The starting design was an 87-residue minibinder that laid two helices and the loop between them against a YdhG-like domain-containing protein from Endozoicomonas.

Target sequence: MKDFSTQRIAVFMMDLQSTEAERYDMALKIRDMYFNVDPDVIEDIKYGGLVFSKGQKLIGGLFFYQSHASIEFSEGASLSDPDSVLEGKGKLRRHIKIMSYQDIQTKNVSSYVKEALAQHKADS

Starting design: MTRREAYEILRDEMQEFIRYYEMDVKDGYVEDYPEFIRDVLDAYENDLKISVRFGEEYGLSPEEVRKLLNELKEEFLKRVEELRKRQ

Structure prediction before any mutation:
């Protein structure tokens, strides 16, 4: 079976680049955060968003809704959340609500990405 | 890849999409149903754009892809409403 993730990612990013400049910048920033921490993450478009996995395990992703963006963590309930920015009532999933590009820095998103990847570090 | 294989991939991916969001409903963790539905529909529109482009590469018309994905979405939305009423 062909791997179509590269095609899906290209379509997603091209659409953002042409119509949603701030959201395009958000996507680039989040991608850089993931790959700077772990260059072996697998990037894809799933569930309507840009997602990052290790092996078969979904780590998290970036989702754009009409009025905000959401940075999701599949096992966010296990993160320490020192900045008190995680939202959600699910068993495992948590998210950080992002209203603007600046929120990515002011809510310390990079530290959450780092912790999430550290918890799922695999030998593969 | 054949046109039929591309159709099956799109159907399977949409079923995975549905399972992902249906789990939130089944586990009883949705607090605000109108907000949940709006967010899922936004996510659906993102996937639909990609699916239409993918389908065109393999001979599926935009109309065929939209029909397939919309039918699955509508069934999902009906199930969500049924589950909501039981709670």
């Amino acid at each position: 079976m062909k791997d179509f993730s590269t095609q899906r990612i290209a379509v997603f990013m091209m659409d953002l680049q042409s119509t949603e400049a701030e959201r395009y910048d958000m996507a680039l920033k989040i991608r850089d955060m993931y790959f700077n921490v772990d260059p072996d993450v697998i990037e894809d478009i799933k569930y309507g968003g840009l997602v990052f996995s290790k092996g078969q395990k979904l780590i998290g992703g970036l989702f754009f809704y009409q009025s905000h963006a959401s940075i999701e963590f599949s096992e966010g309930a296990s993160l320490s959340d020192p900045d008190s920015v995680l939202e959600g009532k699910g068993k495992l999933r948590r998210h950080i609500k992002i209203m603007s590009y600046q929120d990515i820095q002011t809510k310390n998103v990079s530290s959450y990405v780092k912790e999430a990847l550290a918890q799922h570090k695999a030998d593969s | 890849m054949t046109r039929r294989e591309a159709y099956e991939i799109l159907r399977d991916e949409m079923q995975e999409f549905i399972r992902y969001y249906e789990m939130d409903v089944k586990d009883g963790y949705v607090e605000d149903y109108p907000e949940f539905i709006r967010d899922v529909l936004d996510a659906y529109e993102n996937d639909l754009k990609i699916s239409v482009r993918f389908g065109e590469e393999y001979g599926l018309s935009p109309e065929e892809v939209r029909k397939l994905l919309n039918e699955l979405k509508e069934e999902f939305l009906k199930r969500v409403e049924e589950l909501r009423k039981r709670q």

The binder's first helix gathered E16, F17, Y20 and Y21 around target Y47, and the loop rested on target K89, G90 and K91. The second helix ran past target Y65 and G48 and set I50 against target R8, V11, F12 and I45.

All structures and changes in binding described here were computed, not measured. Each trial made two swaps in the reference, the best design up to that point. Residues belong to the binder unless marked as the target's.

## Trial 1

Y went to E at position 20, and Y to W at position 29. Y20 had touched target Y47, L58 and R93, and Y29 target K89 through K91. The pair was predicted to be very harmful. The variant could not be placed reliably, but a carboxylate plausibly made a poor substitute for a ring among partly nonpolar neighbours.

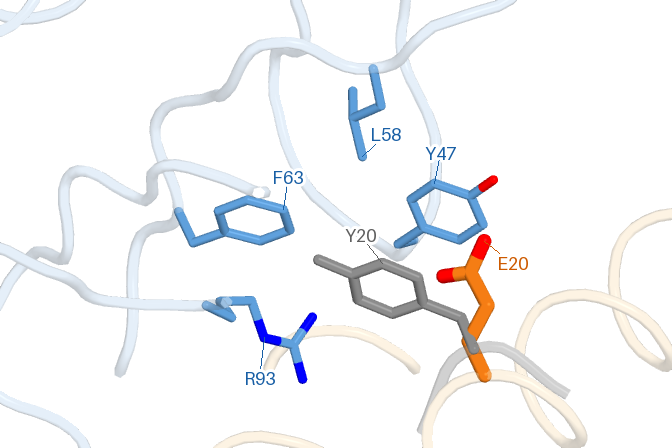
Y to E at position 20, overlaid on the reference pose near target Y47, L58, F63 and R93, with the old side chain gray, the new one orange and target residues blue. Each close-up shows one of several predicted models, with close polar atoms joined by dashes; the description keeps to bonds found in a majority of the models.

## Trial 2

The swaps were E to D at position 13 and E to L at position 16. E13 had formed a salt bridge with target R8, while E16 bridged to target K46 and hydrogen-bonded to target Y47. This was predicted to be harmful. D13 kept its bridge, but L16 hardly reached its neighbours, and N46 and D47 lost their bonds to the target G48 backbone. Those missing polar contacts may explain the cost.

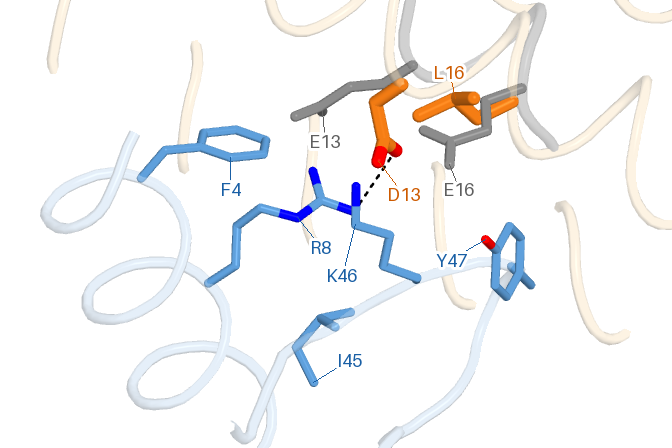
E to D at position 13 and E to L at position 16, near target R8, K46 and Y47.

## Trial 3

E became M at position 16, beside target K46 and Y47, and E became F at position 31, against target K89. The prediction was that this would be severely harmful. No dependable pose emerged, though removing two acids near target lysines probably weakened electrostatic attraction.

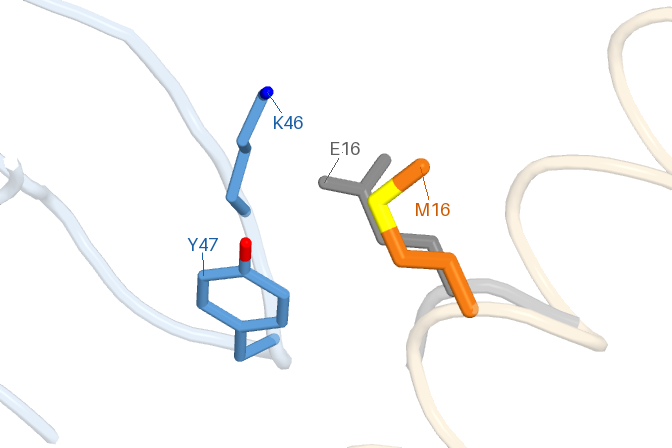
E to M at position 16, overlaid on the reference pose near target K46 and Y47.

## Trial 4

This trial changed Y to F at position 21 and D to V at position 39. Y21 had leaned on target Y47 and hydrogen-bonded to its backbone, while D39 lay against target Y65. The swaps were predicted to be harmful. V39 still met target Y65, but F21 only grazed target Y47, suggesting that the lost hydroxyl had held the ring in place.

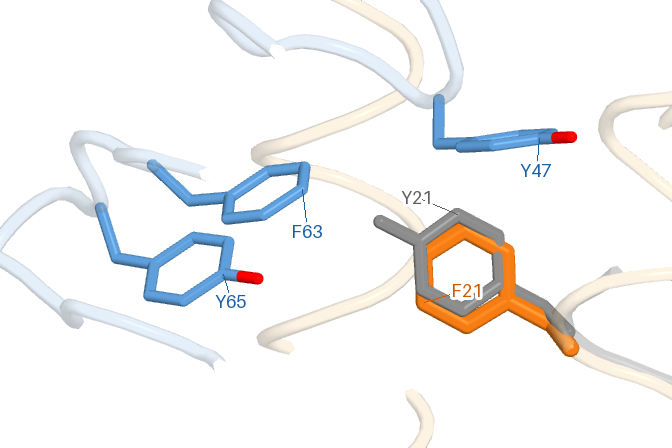
Y to F at position 21, near target Y47, F63 and Y65.

## Trial 5

E to Q at position 16 came with D to G at position 39. The old residues had contacted target K46 and Y47, and target Y65, respectively. A strongly harmful effect was predicted. With no trustworthy pose, the cause was unclear, although glutamine cannot form a salt bridge and glycine tends to destabilize helices.

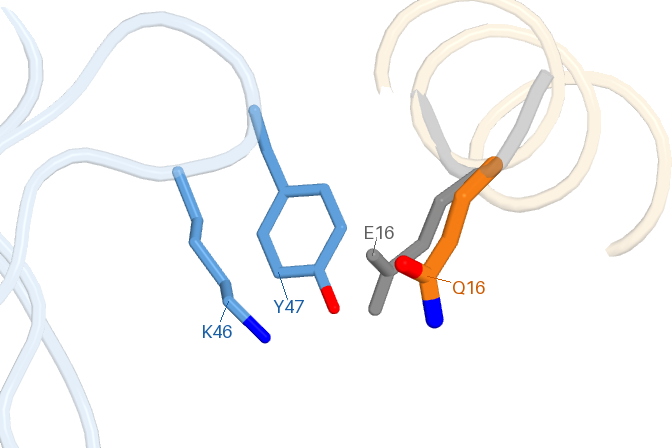
E to Q at position 16, overlaid on the reference pose near target K46 and Y47.

## Trial 6

Y changed to M at position 20, amid target Y47, L58 and R93, and Y to I at position 29, along target K89 through K91. Together they were predicted to be very harmful. M20 retained only target Y47, and I29 only target G90. Neither seemed able to cover the surface that a broad ring had.

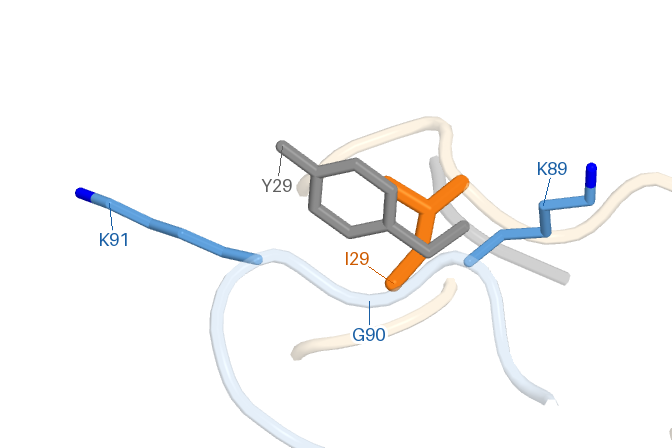
Y to I at position 29, near target K89, G90 and K91.

## Trial 7

The swaps were E to S at position 16 and Y to R at position 21. Both old residues had hydrogen-bonded to target Y47, and E16 had also paired with target K46. The result was predicted to be highly harmful. S16 scarcely reached the target. R21 kept the backbone bond and added a bond to target Y65, but sat near target R93, where like charges probably repelled.

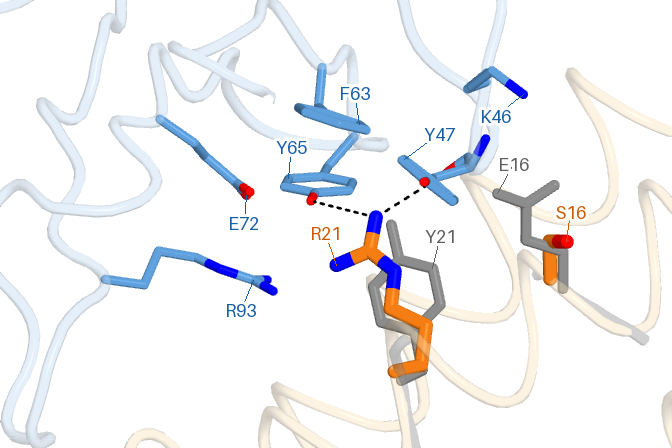
Y to R at position 21 and E to S at position 16, near target K46, Y47, Y65 and R93.

## Trial 8

Y went to F at position 21, and D to F at position 47. The originals had bonded to the backbone of target Y47 and G48, respectively. This combination was predicted to be harmful. Both new rings made only glancing contact, and E16 lost its hold on target Y47. Backbone polar groups likely needed partners that phenylalanine could not supply.

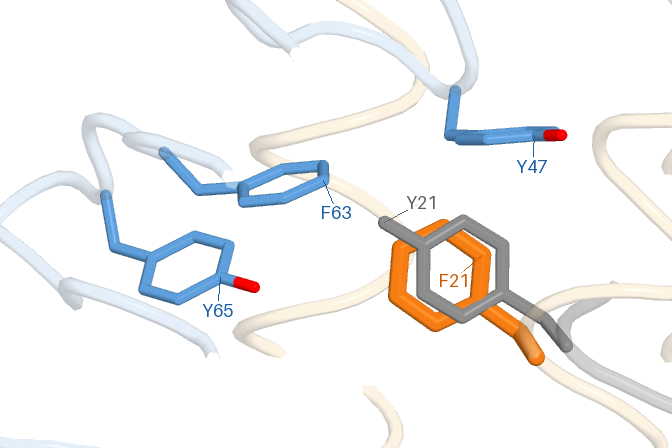
Y to F at position 21, beside target Y47, F63 and Y65.

## Trial 9

D became K at position 24, and D became Q at position 47. D24 had paired with target R93, and D47 had bonded to the target G48 backbone. Predicted to be helpful, both swaps entered the reference. K24 bridged to target E72 and lay along target R93, which now paired with D27. Q47 kept the backbone bond, and Y20 traded target R93 for target F63 and E72. The rearranged charge network may have helped, but neither swap was tested alone.

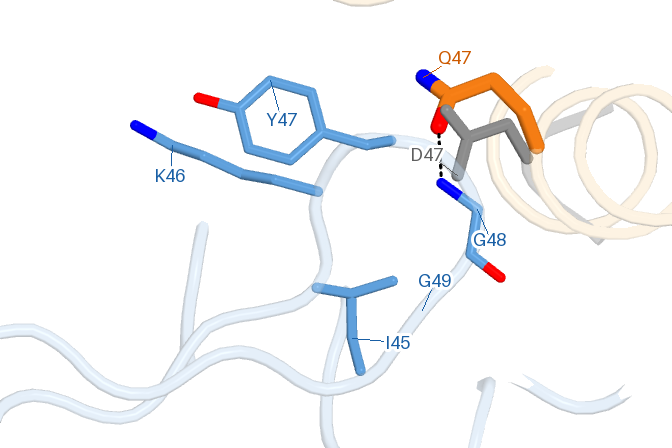
D to Q at position 47, near target I45 through G49.

## Trial 10

G to E at position 28 accompanied F to Q at position 54. G28 had just brushed target K89 and G90, while F54 rested on target F4. The change was predicted to be harmful. E28 met target G90 and Q54 bonded to target R8, but positions 1 and 54 both let go of target F4. Losing aromatic packing or a flexible loop glycine could have been responsible.

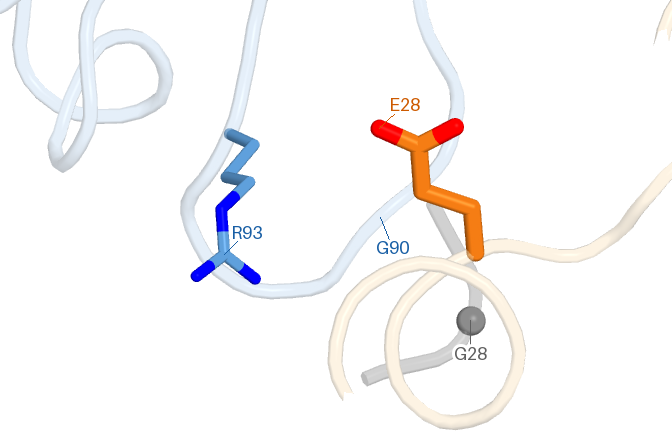
G to E at position 28, near target G90 and R93.

## Trial 11

M changed to S at position 1, against target F4, and F to R at position 17, against target Y47. These swaps were predicted to be very harmful. The modelled complex was too uncertain to read, but each replaced a nonpolar partner of a target ring with a polar one, a plausible cause.

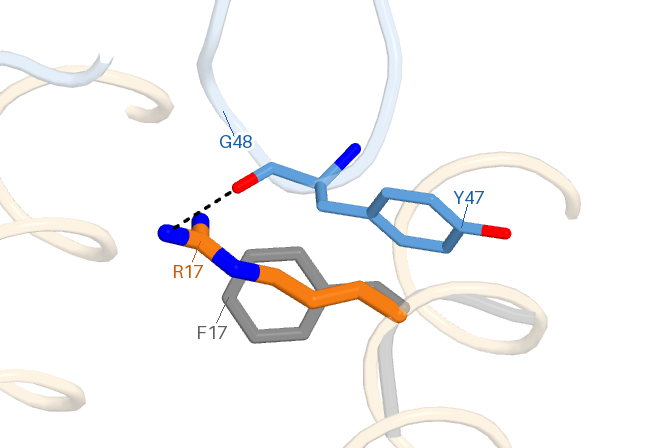
F to R at position 17, near target Y47 and G48.

## Trial 12

Y went to H at position 20, and E to Q at position 31. Y20 had touched target Y47, L58 and F63 and bonded to target E72, and E31 had touched target G88 and K89. The pair was predicted to be harmless, and the reference stayed. H20 held only target Y47, while Q31 kept both neighbours. A smaller ring and a neutral amide apparently sufficed.

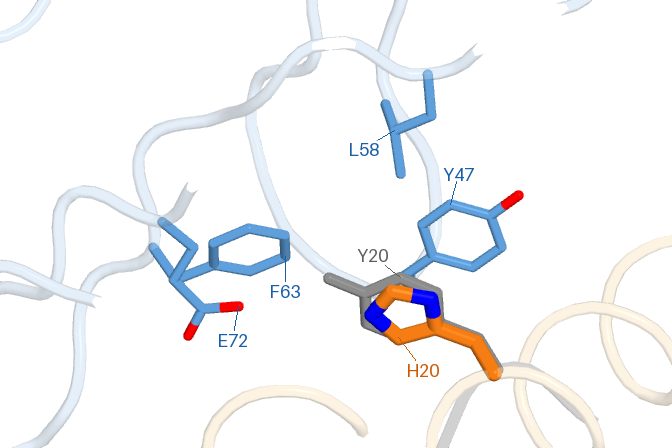
Y to H at position 20, near target Y47, L58, F63 and E72.

## Trial 13

K returned to D at position 24, and Q became H at position 47. K24 had engaged target E72 and R93, and Q47 the target G48 backbone. The swaps were predicted to be harmless but were not kept. D24 regained its bridge to target R93 and Y20 bonded there again, while H47 made little contact. The charges seemed to allow more than one arrangement, leaving the gain in trial 9 without a clear explanation.

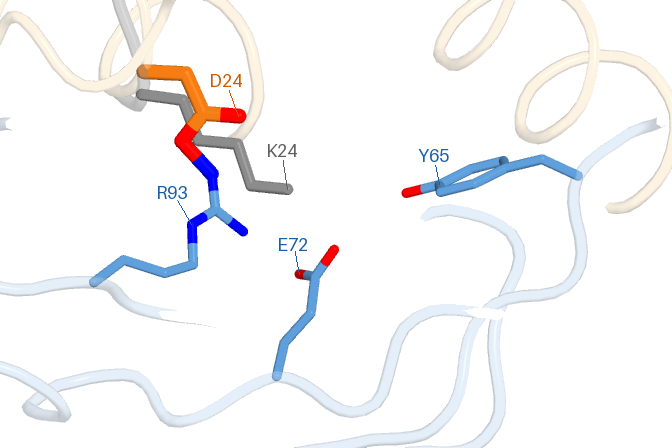
K to D at position 24, near target Y65, E72 and R93.

## Trial 14

The swaps were Y to V at position 21, which had bonded to target Y47, and R to M at position 53, which had touched target V11. A harmful effect was predicted. M53 preserved its contact, whereas V21 had no lasting partner, making the missing tyrosine the likelier cause.

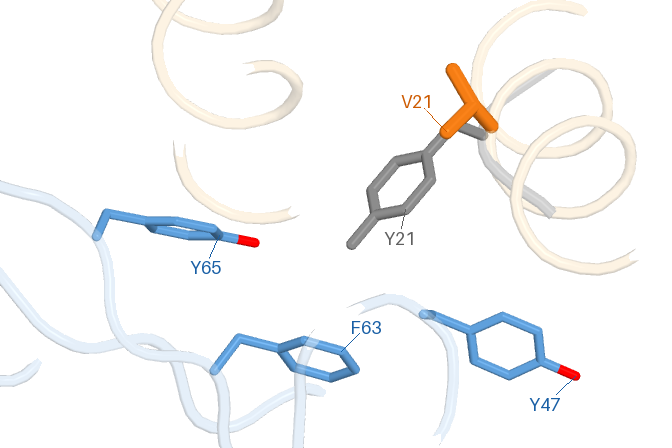
Y to V at position 21, near target Y47, F63 and Y65.

## Trial 15

Y changed to M at position 20, and K to E at position 49. Y20 had contacted target Y47, L58, F63 and E72, and K49 had paired with target D15. This was predicted to be harmful. M20 kept only target Y47, and E49 put a negative charge beside target D15, although R53 took over the bridge. Reduced packing and repulsion may both have contributed.

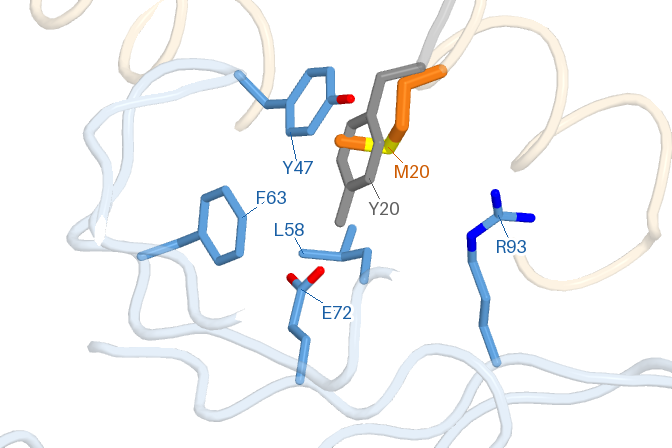
Y to M at position 20, near target Y47, L58, F63 and E72.

## Trial 16

Y became F at position 20, among target Y47, L58, F63 and E72, and I became L at position 50, against target R8, V11 and F12. The swaps were predicted to be harmless, leaving the reference unchanged. F20 lay against target Y47 and F63, and L50 against target V11, F12 and I45. The ring at position 20 appeared to matter more than its hydroxyl.

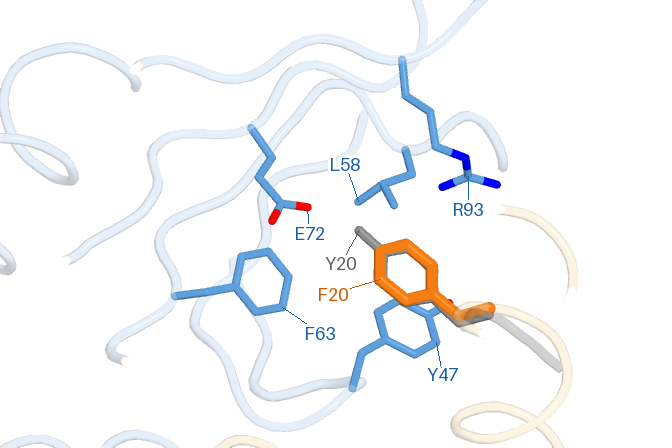
Y to F at position 20, near target Y47, L58, F63 and E72.

## Trial 17

M went to E at position 23, and D to N at position 39. M23 had only skimmed target R93, and D39 had rested on target Y65. The pair was predicted to be helpful and was carried into the reference. E23 formed a salt bridge with target R93, while N39 kept the old contact. The added bridge was a likely reason, though N39 may have shared the credit.

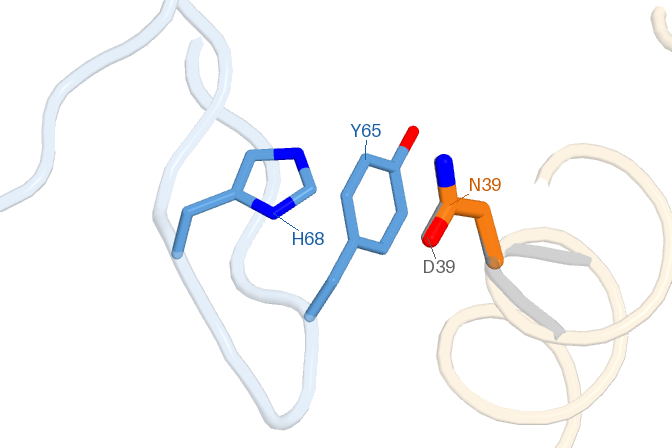
D to N at position 39, near target Y65 and H68.

## Trial 18

V changed to I at position 52, which had no stable target contact, and E to R at position 57, which had bonded to target Q7. The change was predicted to be harmless and was not adopted. I52 stayed out of the interface, and R57 both bonded to and lay against target Q7. That neutral amide apparently accepted a partner of either charge.

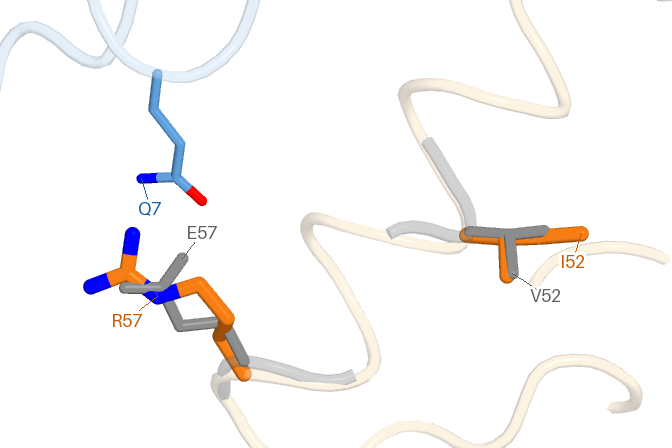
E to R at position 57 and V to I at position 52, with target Q7.

## The resulting design

The best design came from trial 17 and differed from the start by E23, K24, N39 and Q47.

Final sequence: MTRREAYEILRDEMQEFIRYYEEKVKDGYVEDYPEFIRNVLDAYENQLKISVRFGEEYGLSPEEVRKLLNELKEEFLKRVEELRKRQ

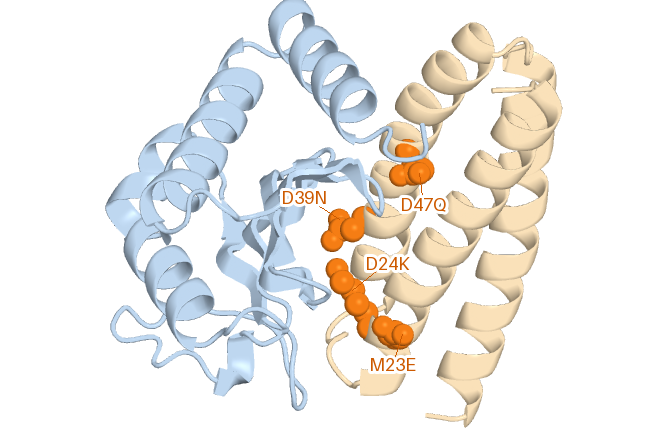
The whole final complex, with the target pale blue, the binder pale orange and the side chains changed from the start as orange spheres.

The predictions favored an aromatic cluster around target Y47: F17, a ring at position 20 (Y, F or H), and tyrosine at position 21, whose hydroxyl could reach the target backbone. Beside it, they favored complementary charges, with E23 and D27 facing target R93 and K24 facing target E72, although D was also tolerated at position 24. The preferred design kept Y29 along the target loop, N39 on target Y65, and polar N46 and Q47 at the target G48 backbone. Farther along, it had K49 opposite target D15, a branched nonpolar residue at position 50, and F54 on target F4.

Because swaps came in pairs, these assignments remained inferences. The predictions argued against removing the rings at positions 17, 20, 21 and 54, replacing Y29, or placing like charges beside target R93 or D15. Every pair that replaced E16 was also predicted to be harmful, so glutamate was the safer choice there, even though it was not among the final design's contacts.